A phenylalanine flanked by aspartates sat on a loop of bacterial peptide deformylase, offering an aromatic face in acidic surroundings. This enzyme, which removes the formyl group from new proteins, was the target of a 94-residue minibinder. All structures described here were computed, and each effect on binding was assessed from those models rather than measured.

Target sequence: MAIRNIRTNGDEVLRKQCKNVKEITPRTIKLIKDMAETMYEADGVGLAAPQVGILQRIFVIDVFDDEGLRVFINPEILEVSGSQIGEEGCLSVPGESFEVERANYVKVKAFNEKGEEFVLEATELLARAILHENDHLNGKLFIDYVK

Starting binder: DLEKLIKEKESKRKVDILKRLMSILRKLRRSGDDEEVDKEIAKEFKKLLRENFDDPELEKKVLDKDAIRKVIMKLLWNLKEVLSSEKGAYTFKF

The two are predicted to dock like this:
Amino acid sequence: MAIRNIRTNGDEVLRKQCKNVKEITPRTIKLIKDMAETMYEADGVGLAAPQVGILQRIFVIDVFDDEGLRVFINPEILEVSGSQIGEEGCLSVPGESFEVERANYVKVKAFNEKGEEFVLEATELLARAILHENDHLNGKLFIDYVK
Amino acid sequence: DLEKLIKEKESKRKVDILKRLMSILRKLRRSGDDEEVDKEIAKEFKKLLRENFDDPELEKKVLDKDAIRKVIMKLLWNLKEVLSSEKGAYTFKF
């Protein structure tokens, strides 16, 4: 198990587009495990691969519900609706928090670490987490919504 | 009962309790069937309950790993709800 270095705002990697994962390899599984441990060590509820310097379309989420850790590989947002306003922080923008308006409902398709396709419907904190992490895969930071 | 006690806590104390509960839940999920680790987790959880709640009946409910998980999940749910309504009290990090 390894803790990875979390890249912070100003690092060019956070502004790049991530590439789809073509194959889930032992290296992919190690990355996912390291991402989860890095997220937990930092007291986060989500972490995307570019936040640890890897430009792959992978993020992990644990909002401490009954499902535990969730892994999203090659996520695709199928539907959004509703609205919520809430505080967001980012492990890559330490010491900053702002209210961000997000959709309150998200339908997302992705692959888990076993390579199985799934569709998830999420609301509230989980929806916010999915949308926040998905933005990282496209080079967007939550501070882009301020102002 | 539990909900009442949590709601009466100060925002800063509630945030500390939230973080400690999340830490304990992570340990519980990782422990597998290691009885010594489970006993250590139970001691940590009971200490948290004693330090932050005046409810000896709550400590009696901490009988096994499943009971601990159920109590933690209930406490986490109530704390998330309360803290989300208190602007600036706790910010989830992504």

Binder helices 2 and 5 met the loop carrying that phenylalanine, target F64. The binder's tail made backbone hydrogen bonds with the target and placed its terminal F94 in a pocket lined by target V45, E88, L125, R128, A129 and H132. Each candidate was compared with the parent sequence, the best design up to that point.

The first candidate, L25→I with F92→G, was a far poorer predicted binder and could not be placed reliably. L25 had only grazed target F64, whereas F92 had packed against target V45 and L125. Glycine removed that ring and may have loosened the tail.

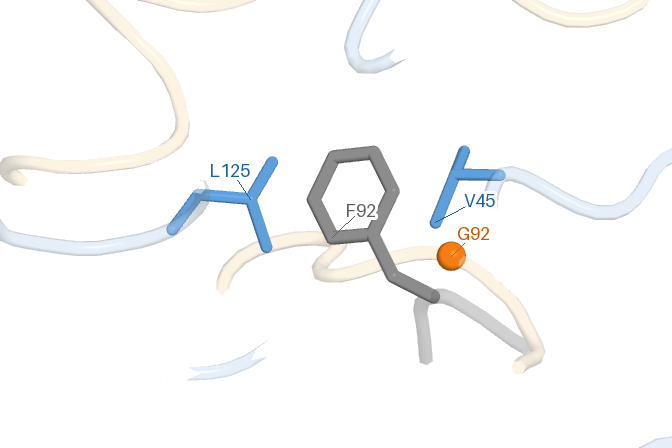
F92→G beside target V45 and L125, with the old side chain gray, the new residue orange and the target's residues blue. The close-ups each come from a single predicted structure, whose polar contacts are dashed; only those that persist from model to model count as bonds in the text.

With M22→R, R26→L and T91→P, computed binding went up. R22 kept methionine's contact with target F64, added packing on target D43 and hydrogen-bonded to the backbone of target G44. L26 gave up a salt bridge to target D43 but stayed against target Y40 and F64, aromatic neighbors that plausibly suited leucine. P91 lost threonine's hydrogen bond to target E87. The three mutations passed together into the parent sequence.

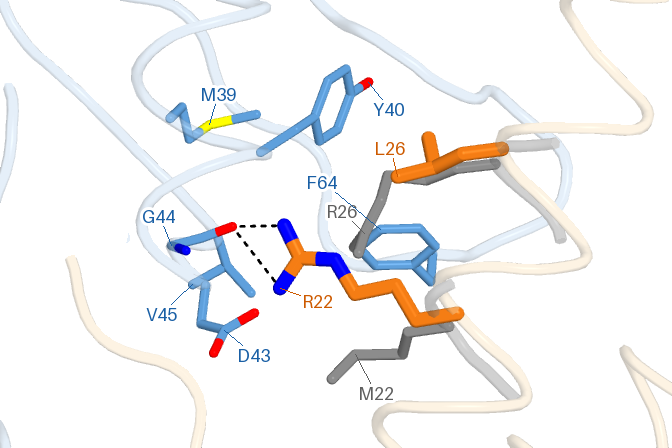
M22→R and R26→L near target Y40, D43, G44 and F64.

G88→N and K93→P were predicted to weaken binding. N88 made no lasting contact. P93 kept a backbone hydrogen bond to target V45 but lost the one to target D43, and F94 lost its bond to target L91. Proline, rigid and lacking an amide hydrogen, may have disturbed the tail's alignment.

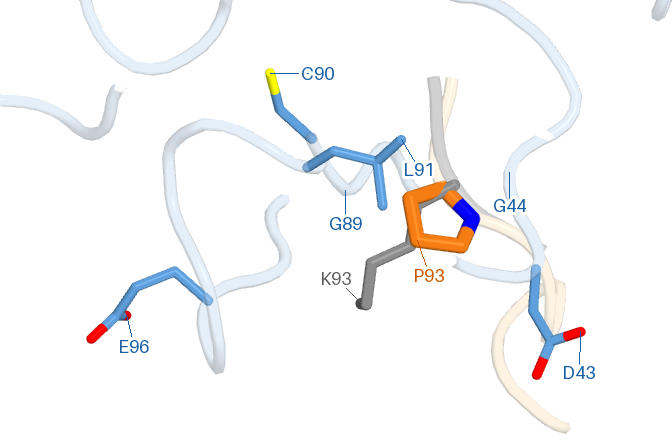
K93→P near target D43, C90 and L91.

Combining I6→F with M73→I brought a predicted gain, and both were carried forward. Position 6 had no stable target contact before or after. Branched I73 lay against target D65 and D66, where methionine had met only the former. In the tail, F94 regained a backbone hydrogen bond to target Q51, while F92 and K93 let go of target D43. Either mutation could have been responsible.

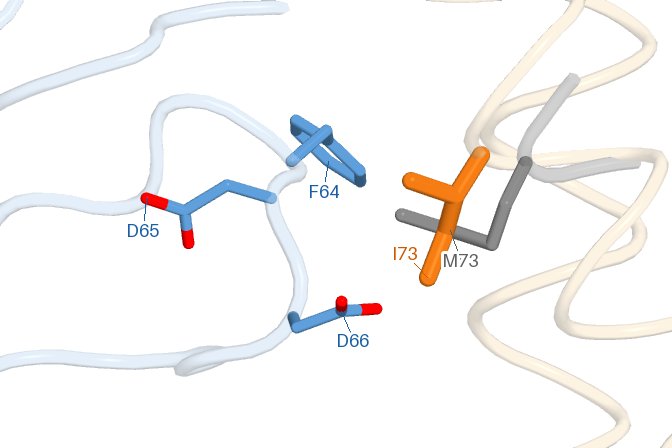
M73→I beside target F64, D65 and D66.

Computed binding went down with K19→R, L25→I and R30→M. R19 preserved the salt bridge to target D43, and I25 still rested on target F64. Neutral M30, however, could not pair with target E37 as arginine had, the likeliest source of the loss.

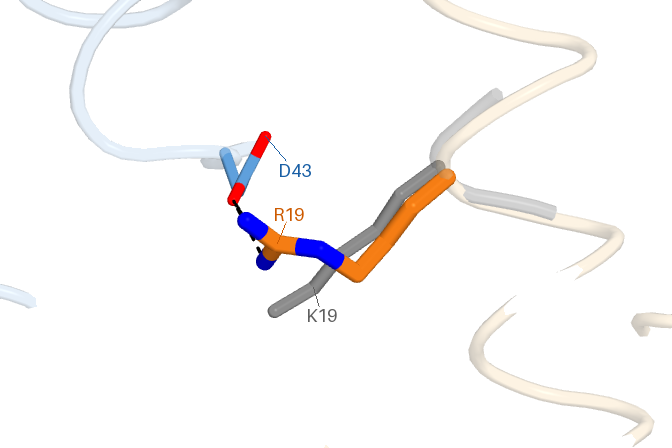
K19→R beside target D43.

L26→F with A89→K produced a large predicted loss. Leucine had nestled against target Y40 and F64, but F26 held neither, suggesting that the ring fitted poorly despite its aromatic neighbors. I73 also came away from target D65 and D66, while K89 merely brushed target E87.

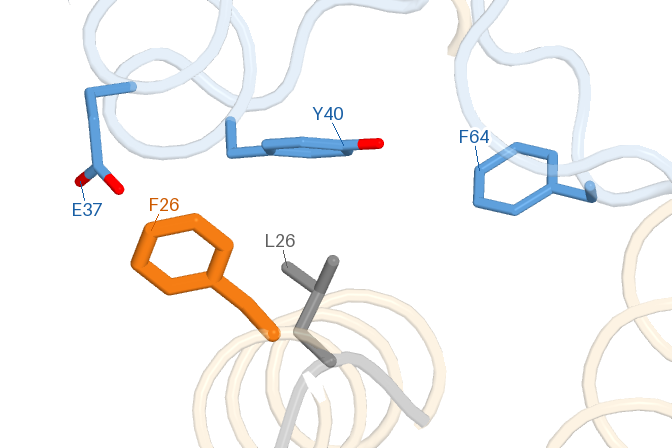
L26→F near target E37, Y40 and F64.

The mutations L26→R, W77→A and F94→H were expected to hurt. R26 traded packing on target F64 for a salt bridge to target E37. A77 lost tryptophan's packing on target V63 and D65 and its hydrogen bond to the target F64 backbone. The smaller, more polar H94 kept the backbone bonds but no longer packed against target E88 or L125. Any of these losses could have mattered.

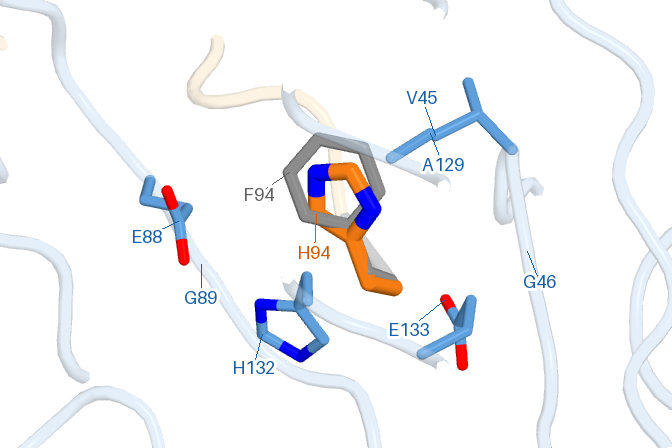
F94→H among target V45, E88, A129 and H132.

For L25→V, R29→T and R30→I, computed binding fell steeply, leaving no dependable model of the complex. In the parent sequence, R29 and R30 had formed salt bridges with target D62 and E37, respectively. Short, neutral side chains could not replace these, and three β-branched residues may also have destabilized helix 2.

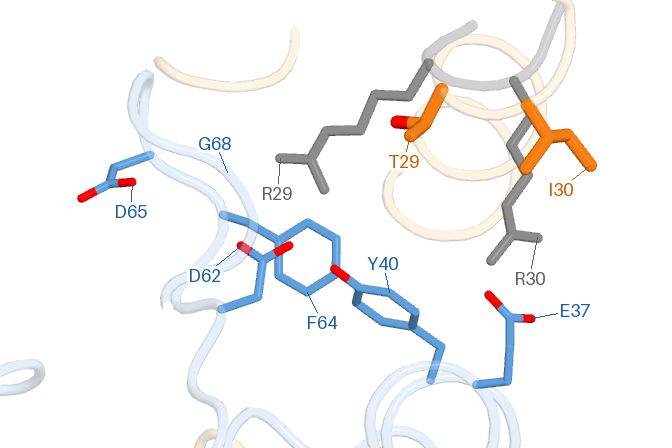
R29→T and R30→I laid onto the parent's pose, near target E37, Y40 and D62.

The candidate carrying L25→F, L76→A and F94→W was a poorer predicted binder. F25 and A76 both still met target F64, now joined by binder L21 and I72. W94 kept the pocket contacts and added packing on target G89, but lost the backbone hydrogen bond to target Q51. The larger ring may have displaced the end of the chain.

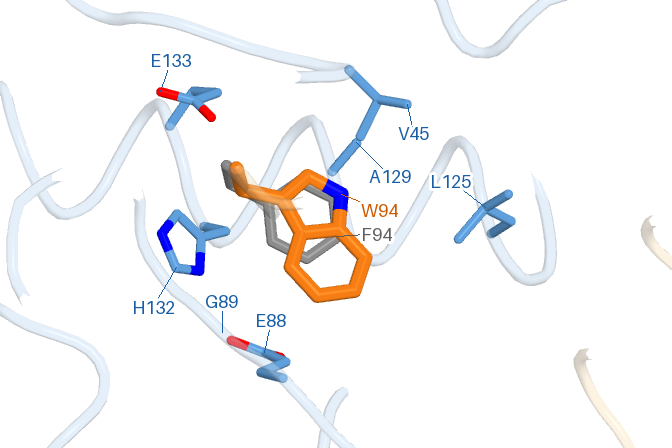
F94→W among target V45, G89, L125 and H132.

R22→F together with R30→A gave a predicted loss. F22 still touched target F64 but could not reproduce arginine's hydrogen bonds to the backbone of target D43 and G44, and A30 forfeited the salt bridge to target E37. The binder shifted, perhaps for want of these polar anchors, and R29 left target D62.

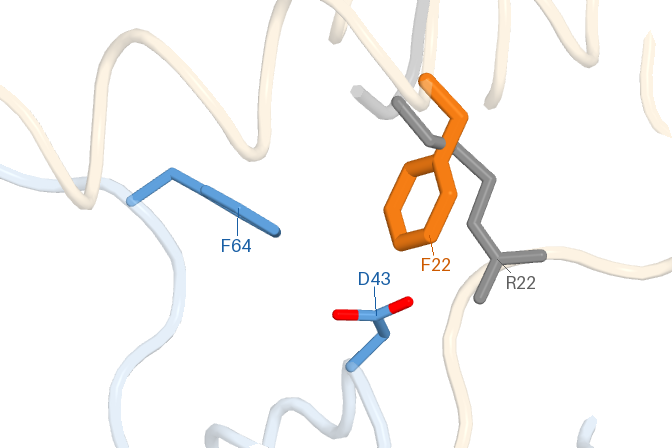
R22→F near target D43 and F64, with the old binder laid onto the new pose.

Binding was predicted to weaken with L25→H and Y90→L. The more polar H25 lay against target D66 instead of target F64, and L90 lost tyrosine's faint contact with target D43. The binder's R29 salt bridge to target D62 and F94 hydrogen bond to target Q51 also disappeared, suggesting a disturbance beyond the mutated positions.

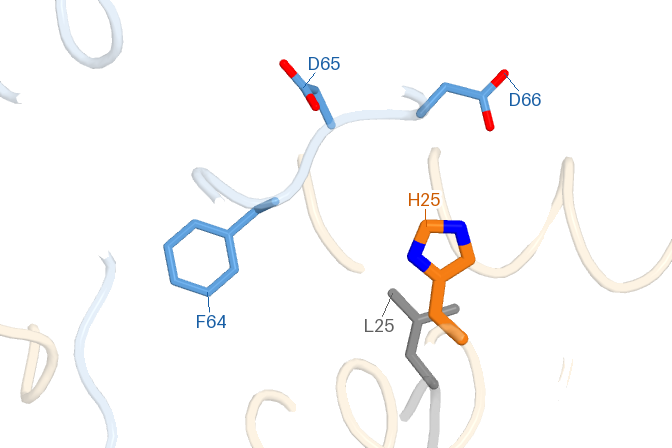
L25→H beside target F64, D65 and D66.

R22→L and L26→M were expected to hurt badly, and no trustworthy bound arrangement emerged. Leucine could not supply R22's hydrogen bonds to the backbone of target D43 and G44, and flexible methionine may have fitted target Y40 and F64 less well than L26 had.

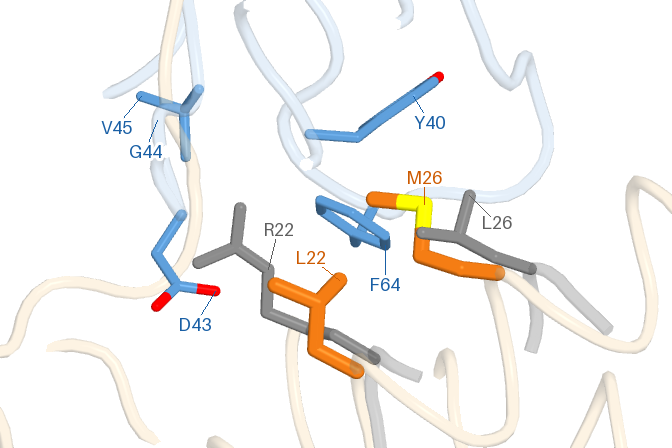
R22→L and L26→M laid onto the parent's pose, near target Y40, D43, G44 and F64.

K80→Q and F92→P made a better predicted binder, which became the parent sequence. Q80 gave up lysine's packing on target L125 and only skimmed target V63 and F64. P92 lost contact with target V45 but kept the packing on target L125 and the backbone hydrogen bond to target G89. Meanwhile P91 settled against target E87, and R29 bonded to the backbone of target D65. Proline may have stiffened the tail in a useful shape, where glycine had earlier left it flexible.

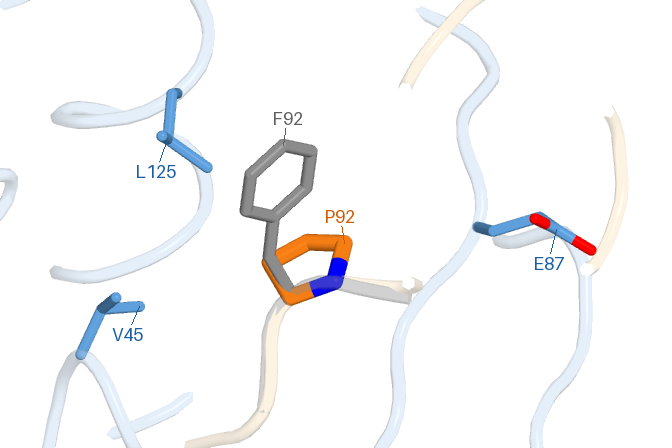
F92→P near target V45, E87 and L125.

After R29→K, R30→K and I73→Y, computed binding went down sharply. K30 maintained the salt bridge to target E37, but K29 lay against target Y40, abandoning arginine's links to target D62, D65 and G68. Y73 now hydrogen-bonded to target D62, possibly competing for the same space, and L26 lost target F64.

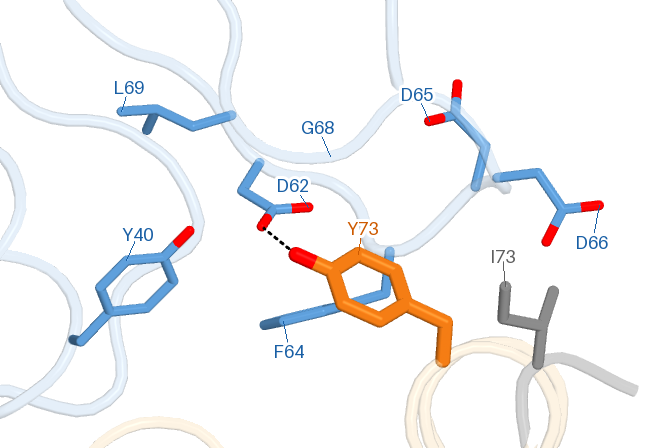
I73→Y among target D62, F64, D65, D66 and G68.

R22→K paired with L26→H was predicted to weaken binding greatly. K22 stayed on target F64 and even gained a salt bridge to target D43, but H26 kept only target Y40 of leucine's aromatic partners. Poorer nonpolar cover for target F64 was a plausible cause.

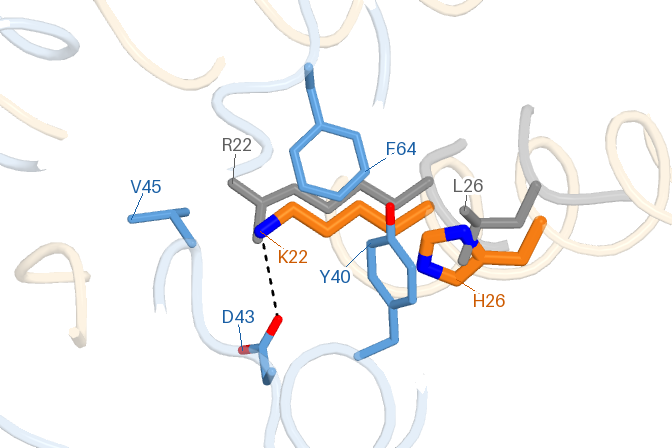
R22→K and L26→H near target Y40, D43 and F64.

From R22→V and G88→N came a large predicted loss. V22 still reached target F64, but L26 no longer did, and R29 lost its hydrogen bond to target D65. N88 lacked glycine's backbone hydrogen bond to target E87, which may have required a conformation easier for glycine to adopt.

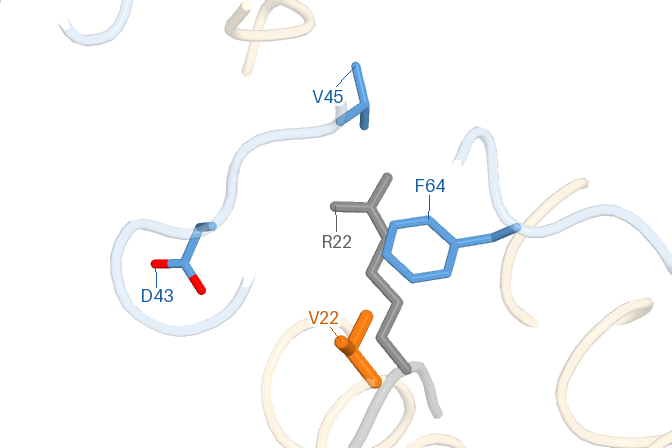
R22→V near target D43, V45 and F64.

A42→R with S84→M left computed binding about the same, and neither was kept. Position 42 had no lasting target contact as either residue. M84 added nonpolar packing on target L125, and the contacts did not explain why this brought no benefit.

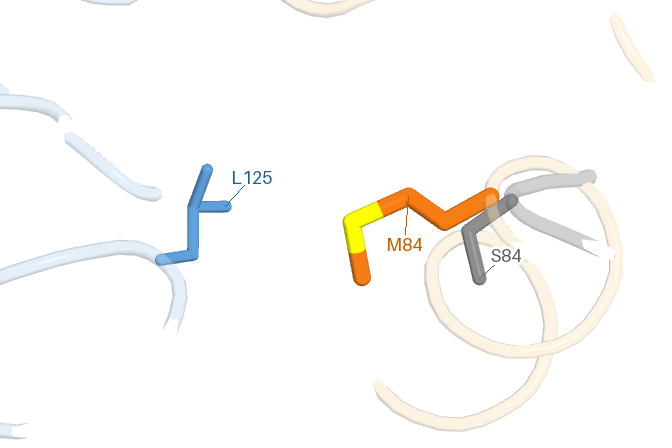
S84→M beside target L125.

The best design carried I6→F, M22→R, R26→L, M73→I, K80→Q, T91→P and F92→P. Its interface was modelled with confidence, and it was a far better predicted binder than the starting design.

Final binder: DLEKLFKEKESKRKVDILKRLRSILLKLRRSGDDEEVDKEIAKEFKKLLRENFDDPELEKKVLDKDAIRKVIIKLLWNLQEVLSSEKGAYPPKF

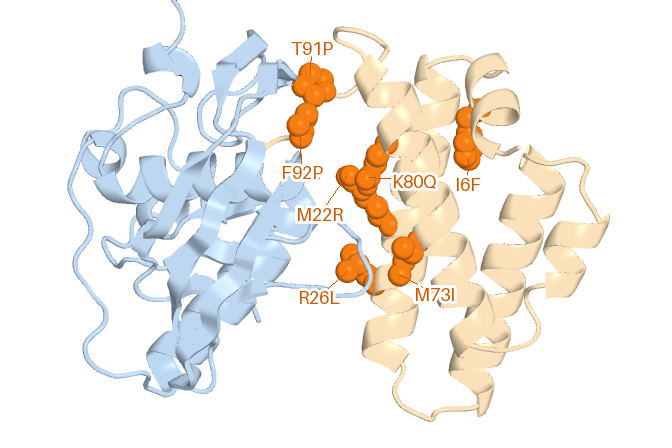
The final complex, with the target pale blue, the binder pale orange and side chains that differ from the start as orange spheres.

The predictions favored a binder that held both the target's F64 loop and its pocket, although mutations always came in groups, so each preference remained an inference. On helix 2, they favored leucines at 25 and 26 against target F64, with L26 also covering target Y40, and a long arginine at 22 alongside. Basic side chains surrounded this patch: binder K19, R29, R30 and R69 paired with target D43, D62, E37 and D66, respectively. Compact, aliphatic I73 lay against the same loop from helix 5.

In the tail, the favored pattern was glycine at 88, prolines at 91 and 92, lysine rather than proline at 93, and phenylalanine in the pocket at 94, its backbone bonded to target Q51, G89 and L91. The predictions disfavored candidates that replaced R22, R29 or R30, put a ring at 25 or 26, placed glycine at 92, or exchanged F94 for histidine or tryptophan. Keeping a charge or adding bulk was no guarantee of keeping computed binding.